Student: A phenylalanine juts from a helix in this site, beside an isoleucine and a methionine. The target is a bacterial histidine kinase, or one domain of it, and the design is a 68-residue minibinder.

Target: MKKVLIIEDDSFIQEMFAEKFAKYDAITLNARTSAKGEKIAKEEMPDMIILDLVLPDGDGLELLKRLKSNAETKHIKVIVITNMDSKEKMEEALSLGVEDYFIKTNESFMSVVKMIKTYLGLKDAK

Starting binder: NAIKEVKKVKTPEEAFRIIAELIEELQEKDPDAYEELKEKFLKVDFGEGESFFDIMELFLEALEKALQ

Folding the sequences together gives this model.
């Protein structure tokens, strides 16, 4: 069963993802801080991380750098979903090897859910 | 309403943050009403054109109406 870690401080956005992924054979893991997200990433070894760069305890890009430089976590697929509309931040995240970078105000929520379903080969929950 | 006024004078990023904060305030004010509406709201099939922002905006409108 695939694991998706959502690192996002907004509880409603966390619940949007949890509701839609509950329809599939996936486990959602939740962190509202960079520190908790890093801990869960190392302990649970998720198949994908959905990462917001704007987090209460630090810059999510710094977390991304740590994850991609650590041999245990660097293979984990990362998608950035954030309000940070910065070309410089986007280019840096892409250079670190994230799968995609989406802006919450522009990107269709259901399109992102469908893309993650496809990336992970998720199936309808029984 | 307040959402339309915010969108007139703020960047989309700022408007998103303000809407998120308002939702959180209403959740803290009445957690049971929030939870009940959220469960009904999130089960709706969203259109493919609706952004994260659009969905949060719609939820805030519904929540304000339910609590008023």
């Amino acid at each position: 069963m695939k694991k998706v870690l959502i690192i996002e401080d907004d509880s409603f956005i966390q619940e949007m993802f949890a509701e839609k992924f509950a329809k599939y054979d996936a486990i959602t893991l939740n962190a509202r801080t960079s520190a908790k997200g890093e801990k869960i990433a190392k302990e649970e070894m998720p198949d994908m991380i959905i990462l917001d760069l704007v987090l209460p305890d630090g810059d999510g890009l710094e977390l991304l750098k740590r994850l991609k430089s650590n041999a245990e976590t660097k293979h984990i697929k990362v998608i950035v979903i954030t309000n940070m509309d910065s070309k410089e931040k986007m280019e840096e995240a892409l250079s670190l090897g994230v799968e995609d970078y989406f802006i919450k105000t522009n990107e269709s929520f259901m399109s992102v859910v469908k893309m993650i379903k496809t990336y992970l080969g998720l199936k309808d929950a029984k | 309403n307040a959402i339309k006024e915010v969108k007139k004078v703020k960047t989309p990023e700022e408007a998103f943050r303000i809407i998120a904060e308002l939702i959180e305030e209403l959740q803290e004010k009445d957690p049971d009403a929030y939870e009940e509406l959220k469960e009904k709201f999130l089960k709706v099939d969203f259109g493919e054109g609706e952004s994260f922002f659009d969905i949060m905006e719609l939820f805030l409108e519904a929540l304000e109406k339910a609590l008023q």

How do they meet?

Tutor: All structures and binding effects here are computed, not measured. That phenylalanine is the target's Phe12. Binder helices 2, 3 and 4 cover it and its neighbors, while a binder loop runs past target Phe109. Swapped residues are always the binder's, and the partners they touch are the target's. Each mutant is compared with the template, the best design so far.

Student: What about Ala20→Ile with Ser51→His? Ala20, in helix 2, grazes Asp10, and loop residue Ser51 brushes the stretch from Lys104 to Phe109.

Tutor: The pair is expected to reduce affinity sharply, and no reliable binding pose emerges. Either larger side chain might crowd the interface.

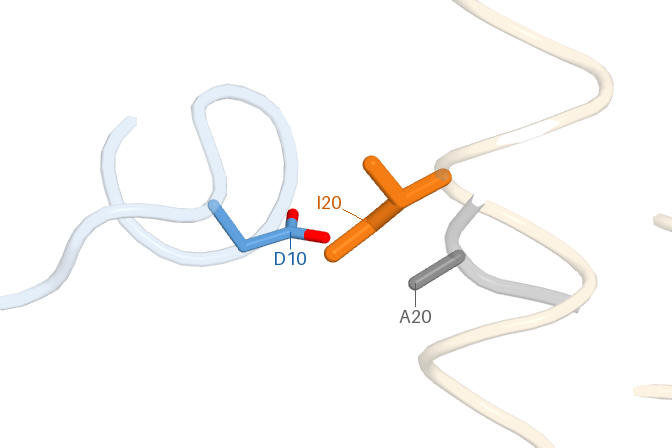
Ala20→Ile near target Asp10, with the old side chain gray, the new one orange and target residues blue. Only one of the repeated predictions is pictured each time, with dashes for its possible hydrogen bonds; a bond that most other predictions lack is treated as absent in the text.

Student: And Leu42→Ile with Ile55→Val? Leu42, in helix 3, rests on Phe12, Glu15, Met16 and Glu19; Ile55, in helix 4, on Met16 and Phe109.

Tutor: That is predicted to be deleterious. Ile42 loses Glu15, and Val55 trades both partners for Phe12. These conservative swaps probably still change shape enough to loosen the packing.

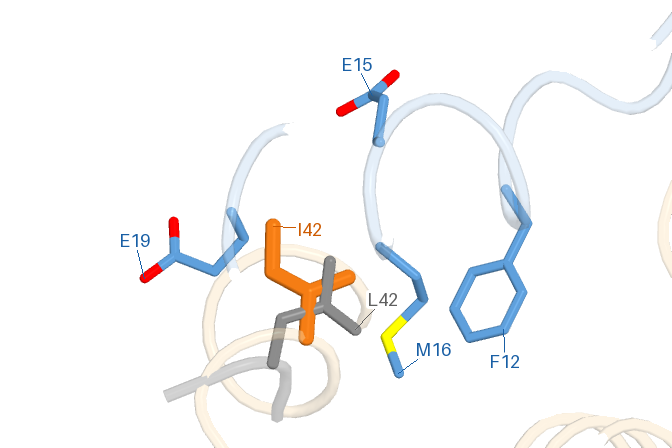
Leu42→Ile with target Phe12, Glu15, Met16 and Glu19.

Student: Suppose Ile55→Val comes with Phe16→Asn, Tyr34→Met and Glu48→Ala. Phe16 lies against Ile13, Asn83, Lys104 and Thr105, Tyr34 skims Ser11 and Phe12, and Glu48 bonds to Ser108 and pairs with Lys114.

Tutor: This mutant is predicted to be strongly deleterious, with no trustworthy pose. Losing the broad ring at 16 is one plausible cause.

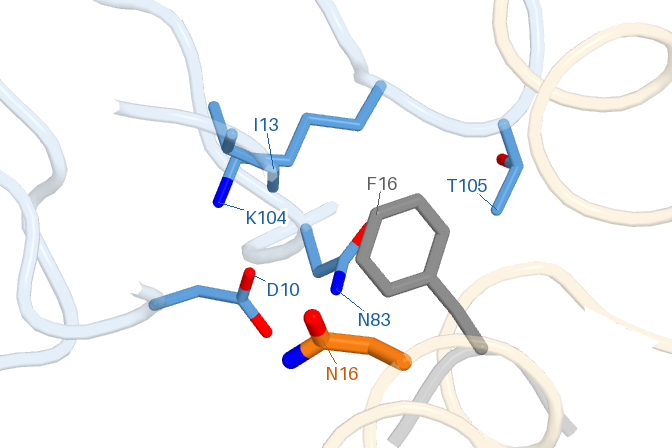
Phe16→Asn with target Ile13, Asn83, Lys104 and Thr105.

Student: What if those same packing residues change as Phe16→Ser and Ile55→Val?

Tutor: Affinity is expected to fall. Ser16 hydrogen-bonds to Asp10 but gives up the ring's contacts, and Val55 again shifts to Phe12. One polar bond seems poor payment for the lost packing.

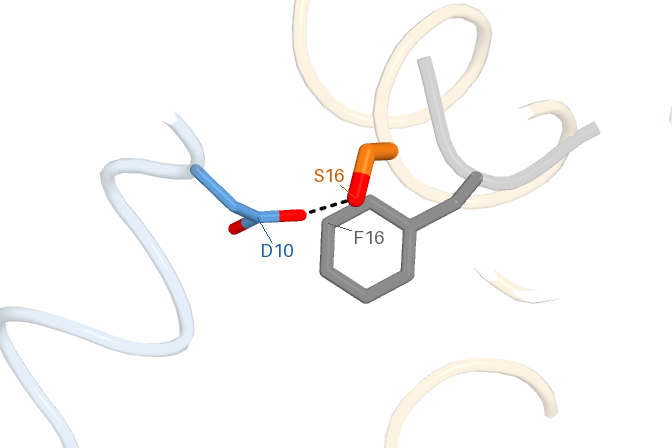
Phe16→Ser beside target Asp10.

Student: How about Glu39→Asp and Ser51→Thr? Glu39 has no lasting partner, and Ser51 only brushes the target's loop.

Tutor: These are expected to enhance affinity, and the mutant becomes the template. Thr51 settles against Thr105, Asn106 and Glu107, while Asp39 stays unengaged. The added methyl probably fills a small gap, though the swaps aren't separated.

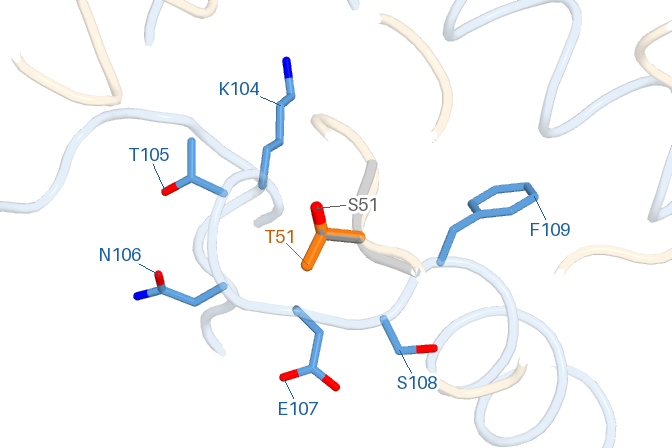
Ser51→Thr along the target stretch from Lys104 to Phe109.

Student: Next come Glu13→Lys, Gln27→Arg, Phe53→Gly and Met56→Leu. Glu13 touches Asn83 and the like-charged Asp85, and Gln27 grazes Ser11. Phe53 meets Thr105 and bonds to the Lys104 backbone; Met56 covers Phe12 and Ile13.

Tutor: The set is predicted to be beneficial, so all four carry forward. Lys13 keeps Asn83, and Leu56 keeps both greasy partners. Relieving repulsion with Asp85 may outweigh Gly53's lost contacts and Arg27's unfavorable proximity to Arg32.

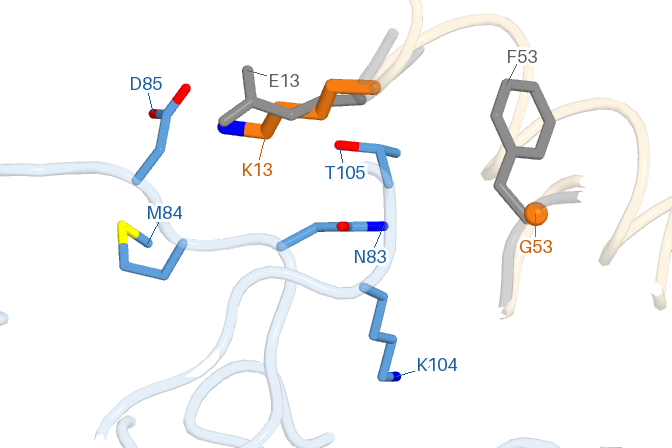
Glu13→Lys and Phe53→Gly with target Asn83, Asp85, Lys104 and Thr105.

Student: What of Leu42→Val with Phe52→Ile? Leu42's backbone also bonds to Lys20. Phe52, in helix 4, nestles among Phe17, Ile81, Lys104, Phe109 and Val112.

Tutor: A large drop in affinity is expected. Val42 loses Glu19 and the Lys20 bond. Ile52 picks up Ile13 and Met16 but misses Ile81 and Val112, suggesting it cannot fill the pocket as the ring does.

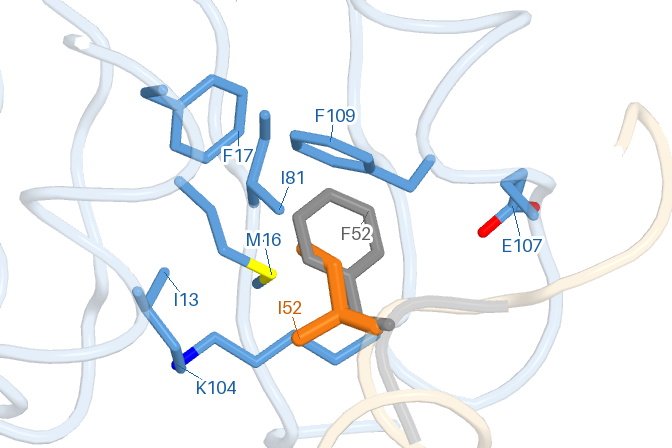
Phe52→Ile with target Ile13, Met16, Phe17, Ile81 and Phe109.

Student: Take Lys38→Glu, Leu42→Phe, Phe46→Arg and Glu48→Ile. Lys38 touches Phe12 and salt-bridges Glu15, Leu42 sits over Met16, Phe46 leans on Lys20, Phe109 and Met110, and Glu48 bonds to Ser108.

Tutor: The prediction is strongly deleterious, without a credible pose. Glu38 could repel Glu15, and Arg46 would bring charge to a largely greasy patch.

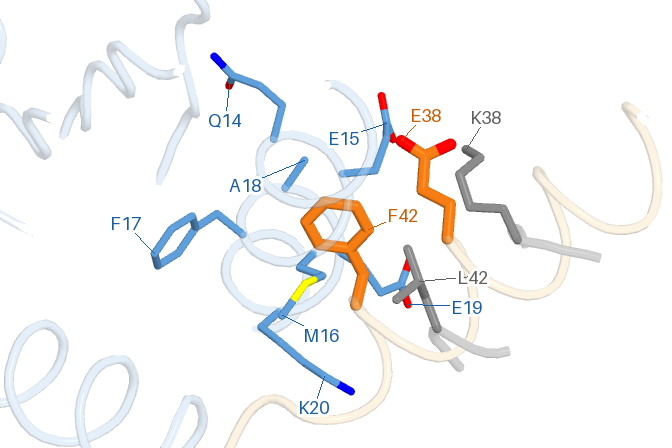
Leu42→Phe and Lys38→Glu near target Glu15, Met16 and Glu19.

Student: And Glu24→Lys, Lys43→Arg, Phe46→Leu and Ile55→Leu? Glu24 skims Ser11 and Arg32, Lys43 pairs with Glu19, and Phe46 and Ile55 share Phe109.

Tutor: They are expected to reduce affinity greatly, leaving the placement uncertain. Reshaping both of those Phe109 contacts may be the cost, or Lys24 may repel Arg32.

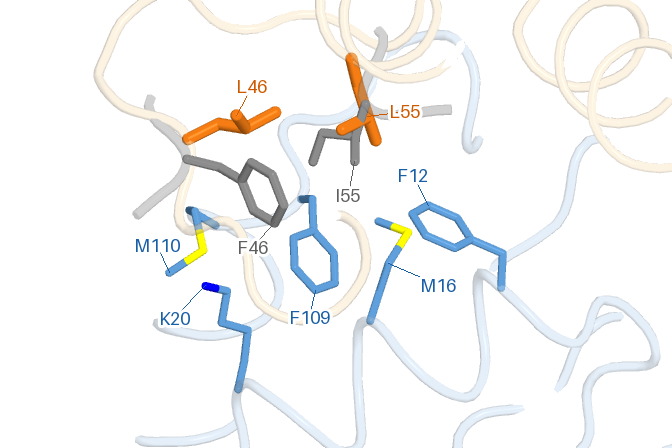
Phe46→Leu and Ile55→Leu with target Met16, Phe109 and Met110.

Student: What about Phe46→Leu with Lys43→Met, Glu48→Asp and Phe52→His? That involves the contacts to Phe109, Glu19, Ser108 and the Phe17 pocket.

Tutor: No dependable complex forms, and the mutant is predicted to be highly deleterious. Methionine cannot make a salt bridge, and histidine is probably too polar for that pocket.

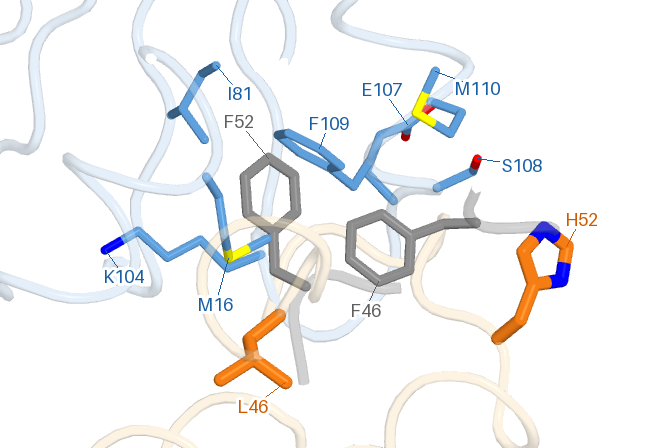
Phe52→His and Phe46→Leu with target Ile81, Lys104, Phe109 and Met110.

Student: Consider Ala20→Leu, Glu24→Gln, Leu42→Tyr and Leu56→Arg. The first two sit lightly by Asp10 and Ser11, and both leucines press on Phe12.

Tutor: Affinity is expected to drop steeply, and the pose is doubtful. Arg56 would put charge against Phe12 and Ile13, and Tyr42 may be too bulky.

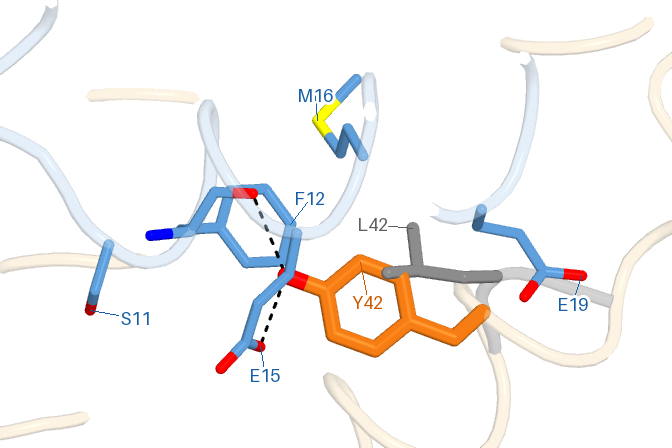
Leu42→Tyr with target Phe12, Glu15, Met16 and Glu19.

Student: And Lys4→Glu, Thr11→Asp, Lys38→Ala and Leu58→Lys? Only Lys38 has steady partners, Phe12 and its salt bridge to Glu15.

Tutor: The combination is expected to enhance affinity and becomes the template. Ala38 scarcely reaches Glu15, but binder Tyr34 now hydrogen-bonds to it, and binder Lys13 engages Asp85. Trimming the lysine may make room for the tyrosine. The other swaps still lack partners, so contacts don't explain their part.

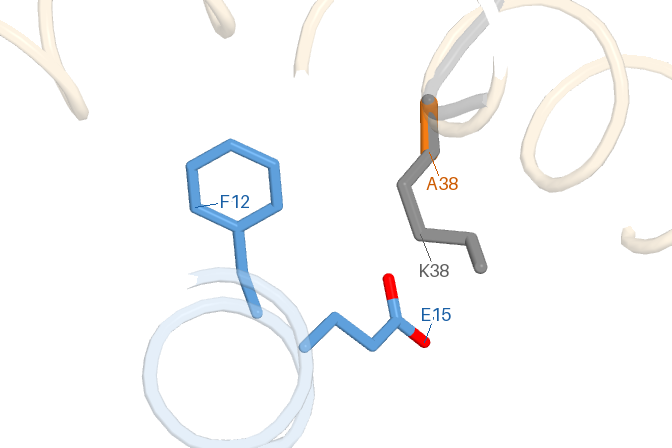
Lys38→Ala near target Phe12 and Glu15.

Student: What happens with Lys43→Ile, Phe46→Met, Phe52→Glu and Phe59→Val? Lys43 pairs with Glu19, the first two rings flank Phe109, and Phe59 rests on Phe12.

Tutor: That is predicted to be severely deleterious, with no convincing pose. Three aromatic contacts go at once, and burying Glu52 in a greasy pocket is probably costly.

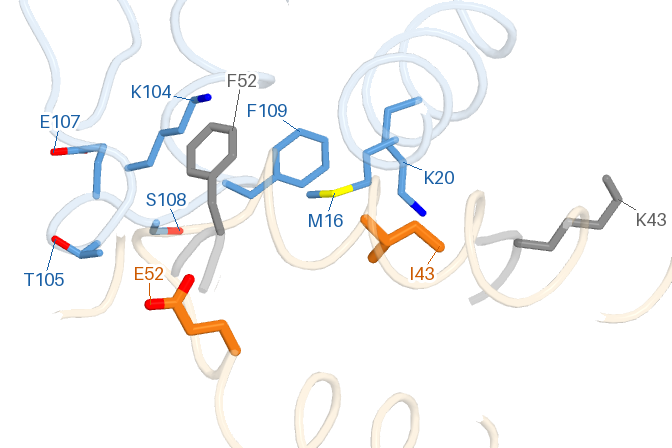
Phe52→Glu and Lys43→Ile with target Met16, Lys20, Lys104 and Phe109.

Student: How do Lys13→Ala, Glu24→His, Phe52→Tyr and Leu56→Arg fare? Lys13 now salt-bridges Asp85, Glu24 grazes Ser11, Phe52 reaches Ile81, and Leu56 covers Phe12 and Ile13.

Tutor: A major loss of affinity is expected, and the binder finds no clear position. Tyrosine's hydroxyl may not fit the pocket, but Arg56 or the missing salt bridge could equally be responsible.

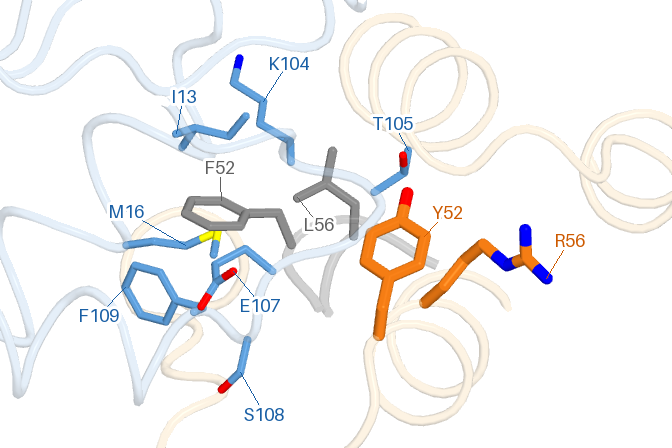
Phe52→Tyr and Leu56→Arg with target Ile13, Met16, Lys104 and Phe109.

Student: And Lys13→Tyr, Ala38→Pro, Leu42→Arg and Phe59→Tyr? Lys13 holds Asn83 and Asp85, Ala38 lies near Glu15, and the other two touch Phe12.

Tutor: These are predicted to be very deleterious, with the pose unresolved. Proline could kink helix 3, and Arg42 would replace a central hydrophobic contact.

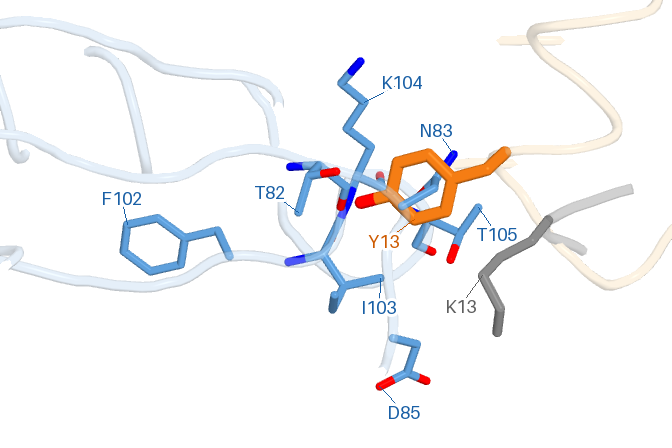
Lys13→Tyr near target Asn83, Asp85 and Lys104.

Student: What about Pro12→Ala, Tyr34→Gln, Glu50→Lys and Phe59→Leu? Their respective partners are Thr105, Glu15, the Phe109 backbone and Phe12.

Tutor: This mutant is expected to reduce affinity considerably, and no reliable pose appears. Several modest contacts may weaken together, though none can be singled out.

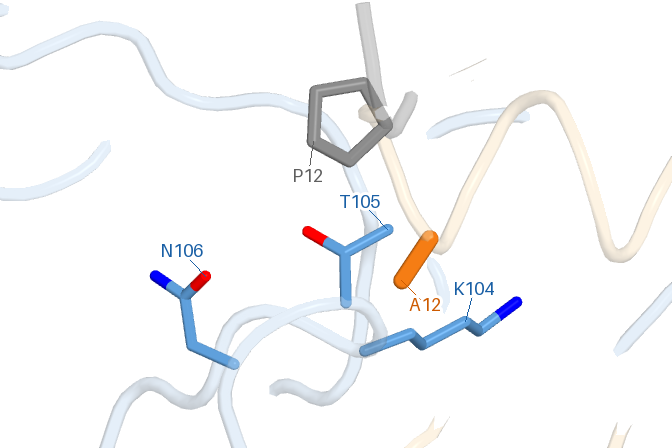
Pro12→Ala beside target Lys104, Thr105 and Asn106.

Student: Take Lys13→His, Leu42→Gly, Glu50→Thr and Phe52→Leu. The old residues meet Asp85, the Phe12 helix, the Phe109 backbone and the Phe17 pocket.

Tutor: Their predicted effect is heavily deleterious, with no settled pose. Glycine removes the side chain at 42 and may destabilize the helix, while Leu52 probably underfills the pocket.

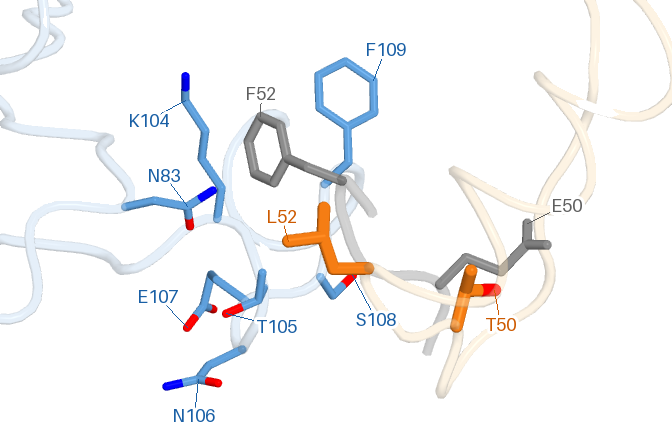
Phe52→Leu and Glu50→Thr along the target stretch from Lys104 to Phe109.

Student: And Ala20→Val, Glu24→Arg, Tyr34→Asn and Ala38→Ser? Tyr34 bonds to Glu15; the others only skim Asp10, Ser11 and Glu15.

Tutor: Much weaker affinity is expected, and the pose is uncertain. Asn34 may be too short to reach Glu15. Every mutant enlarging Ala20 fares badly, hinting at tight space, though other swaps always accompany it.

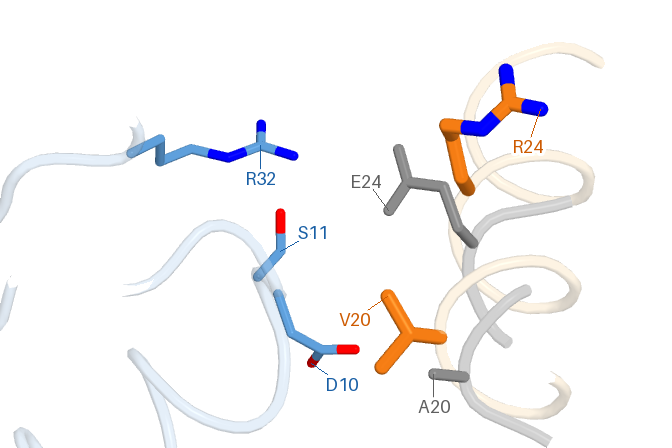
Ala20→Val and Glu24→Arg near target Asp10, Ser11 and Arg32.

Student: What about Glu5→Lys, Lys13→Glu, Glu50→Leu and Ile55→Val? Glu5 has no regular partner, Lys13 pairs with Asp85, Glu50 bonds to Phe109, and Ile55 spans Met16 and Phe109.

Tutor: The set is predicted to be deleterious. Leu50 keeps the backbone bond, but Glu13 faces Asp85 with like charge, Val55 loses Phe109, and binder Asp45 drops its salt bridge to Lys23. Repulsion and thinner packing probably both contribute.

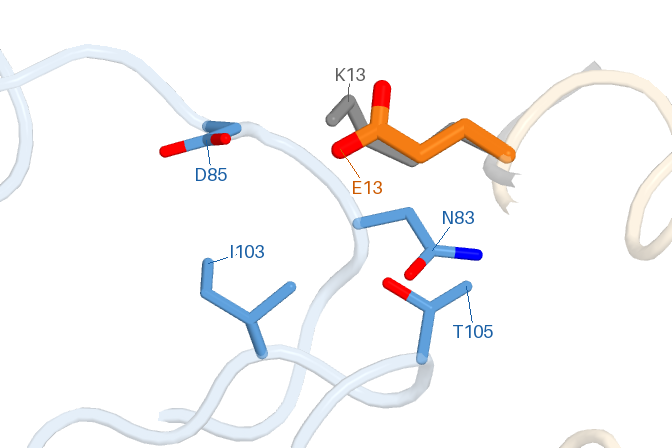
Lys13→Glu with target Asn83, Asp85 and Thr105.

Student: Which design is best overall?

Tutor: The template carrying Lys4→Glu, Thr11→Asp, Glu13→Lys, Gln27→Arg, Lys38→Ala, Glu39→Asp, Ser51→Thr, Phe53→Gly, Met56→Leu and Leu58→Lys. It is expected to enhance affinity greatly over the start, and its modelled interface is confident.

Final binder: NAIEEVKKVKDPKEAFRIIAELIEELREKDPDAYEELADKFLKVDFGEGETFGDILEKFLEALEKALQ

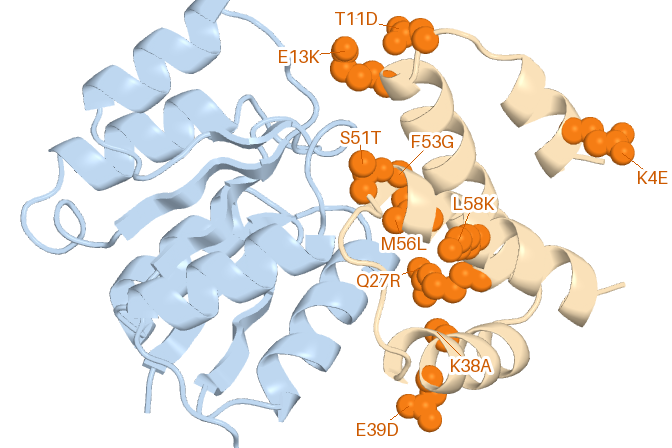
The whole final complex, with the target pale blue, the binder pale orange and side chains that differ from the start as orange spheres.

Student: So what does this target want?

Tutor: The predictions favor close hydrophobic packing, although grouped swaps leave individual credit uncertain. On the binder, that means phenylalanine at 52 in the pocket of Phe17 and Ile81, at 16 against Ile13 and Thr105, and at 46 beside Phe109. Leu42, Leu56, Phe41 and Phe59 surround target Phe12, and Ile55 links Met16 to Phe109.

At the rim, they favor lysine at 13 facing Asp85, threonine at 51 along the target loop, and tyrosine at 34 reaching Glu15 with alanine nearby at 38. The salt bridges from binder Lys43 and Asp45 persist, as do backbone bonds from 50 and 52. They disfavor shrinking or charging the hydrophobic core, adding bulk at 20, and placing an acid opposite target Asp85.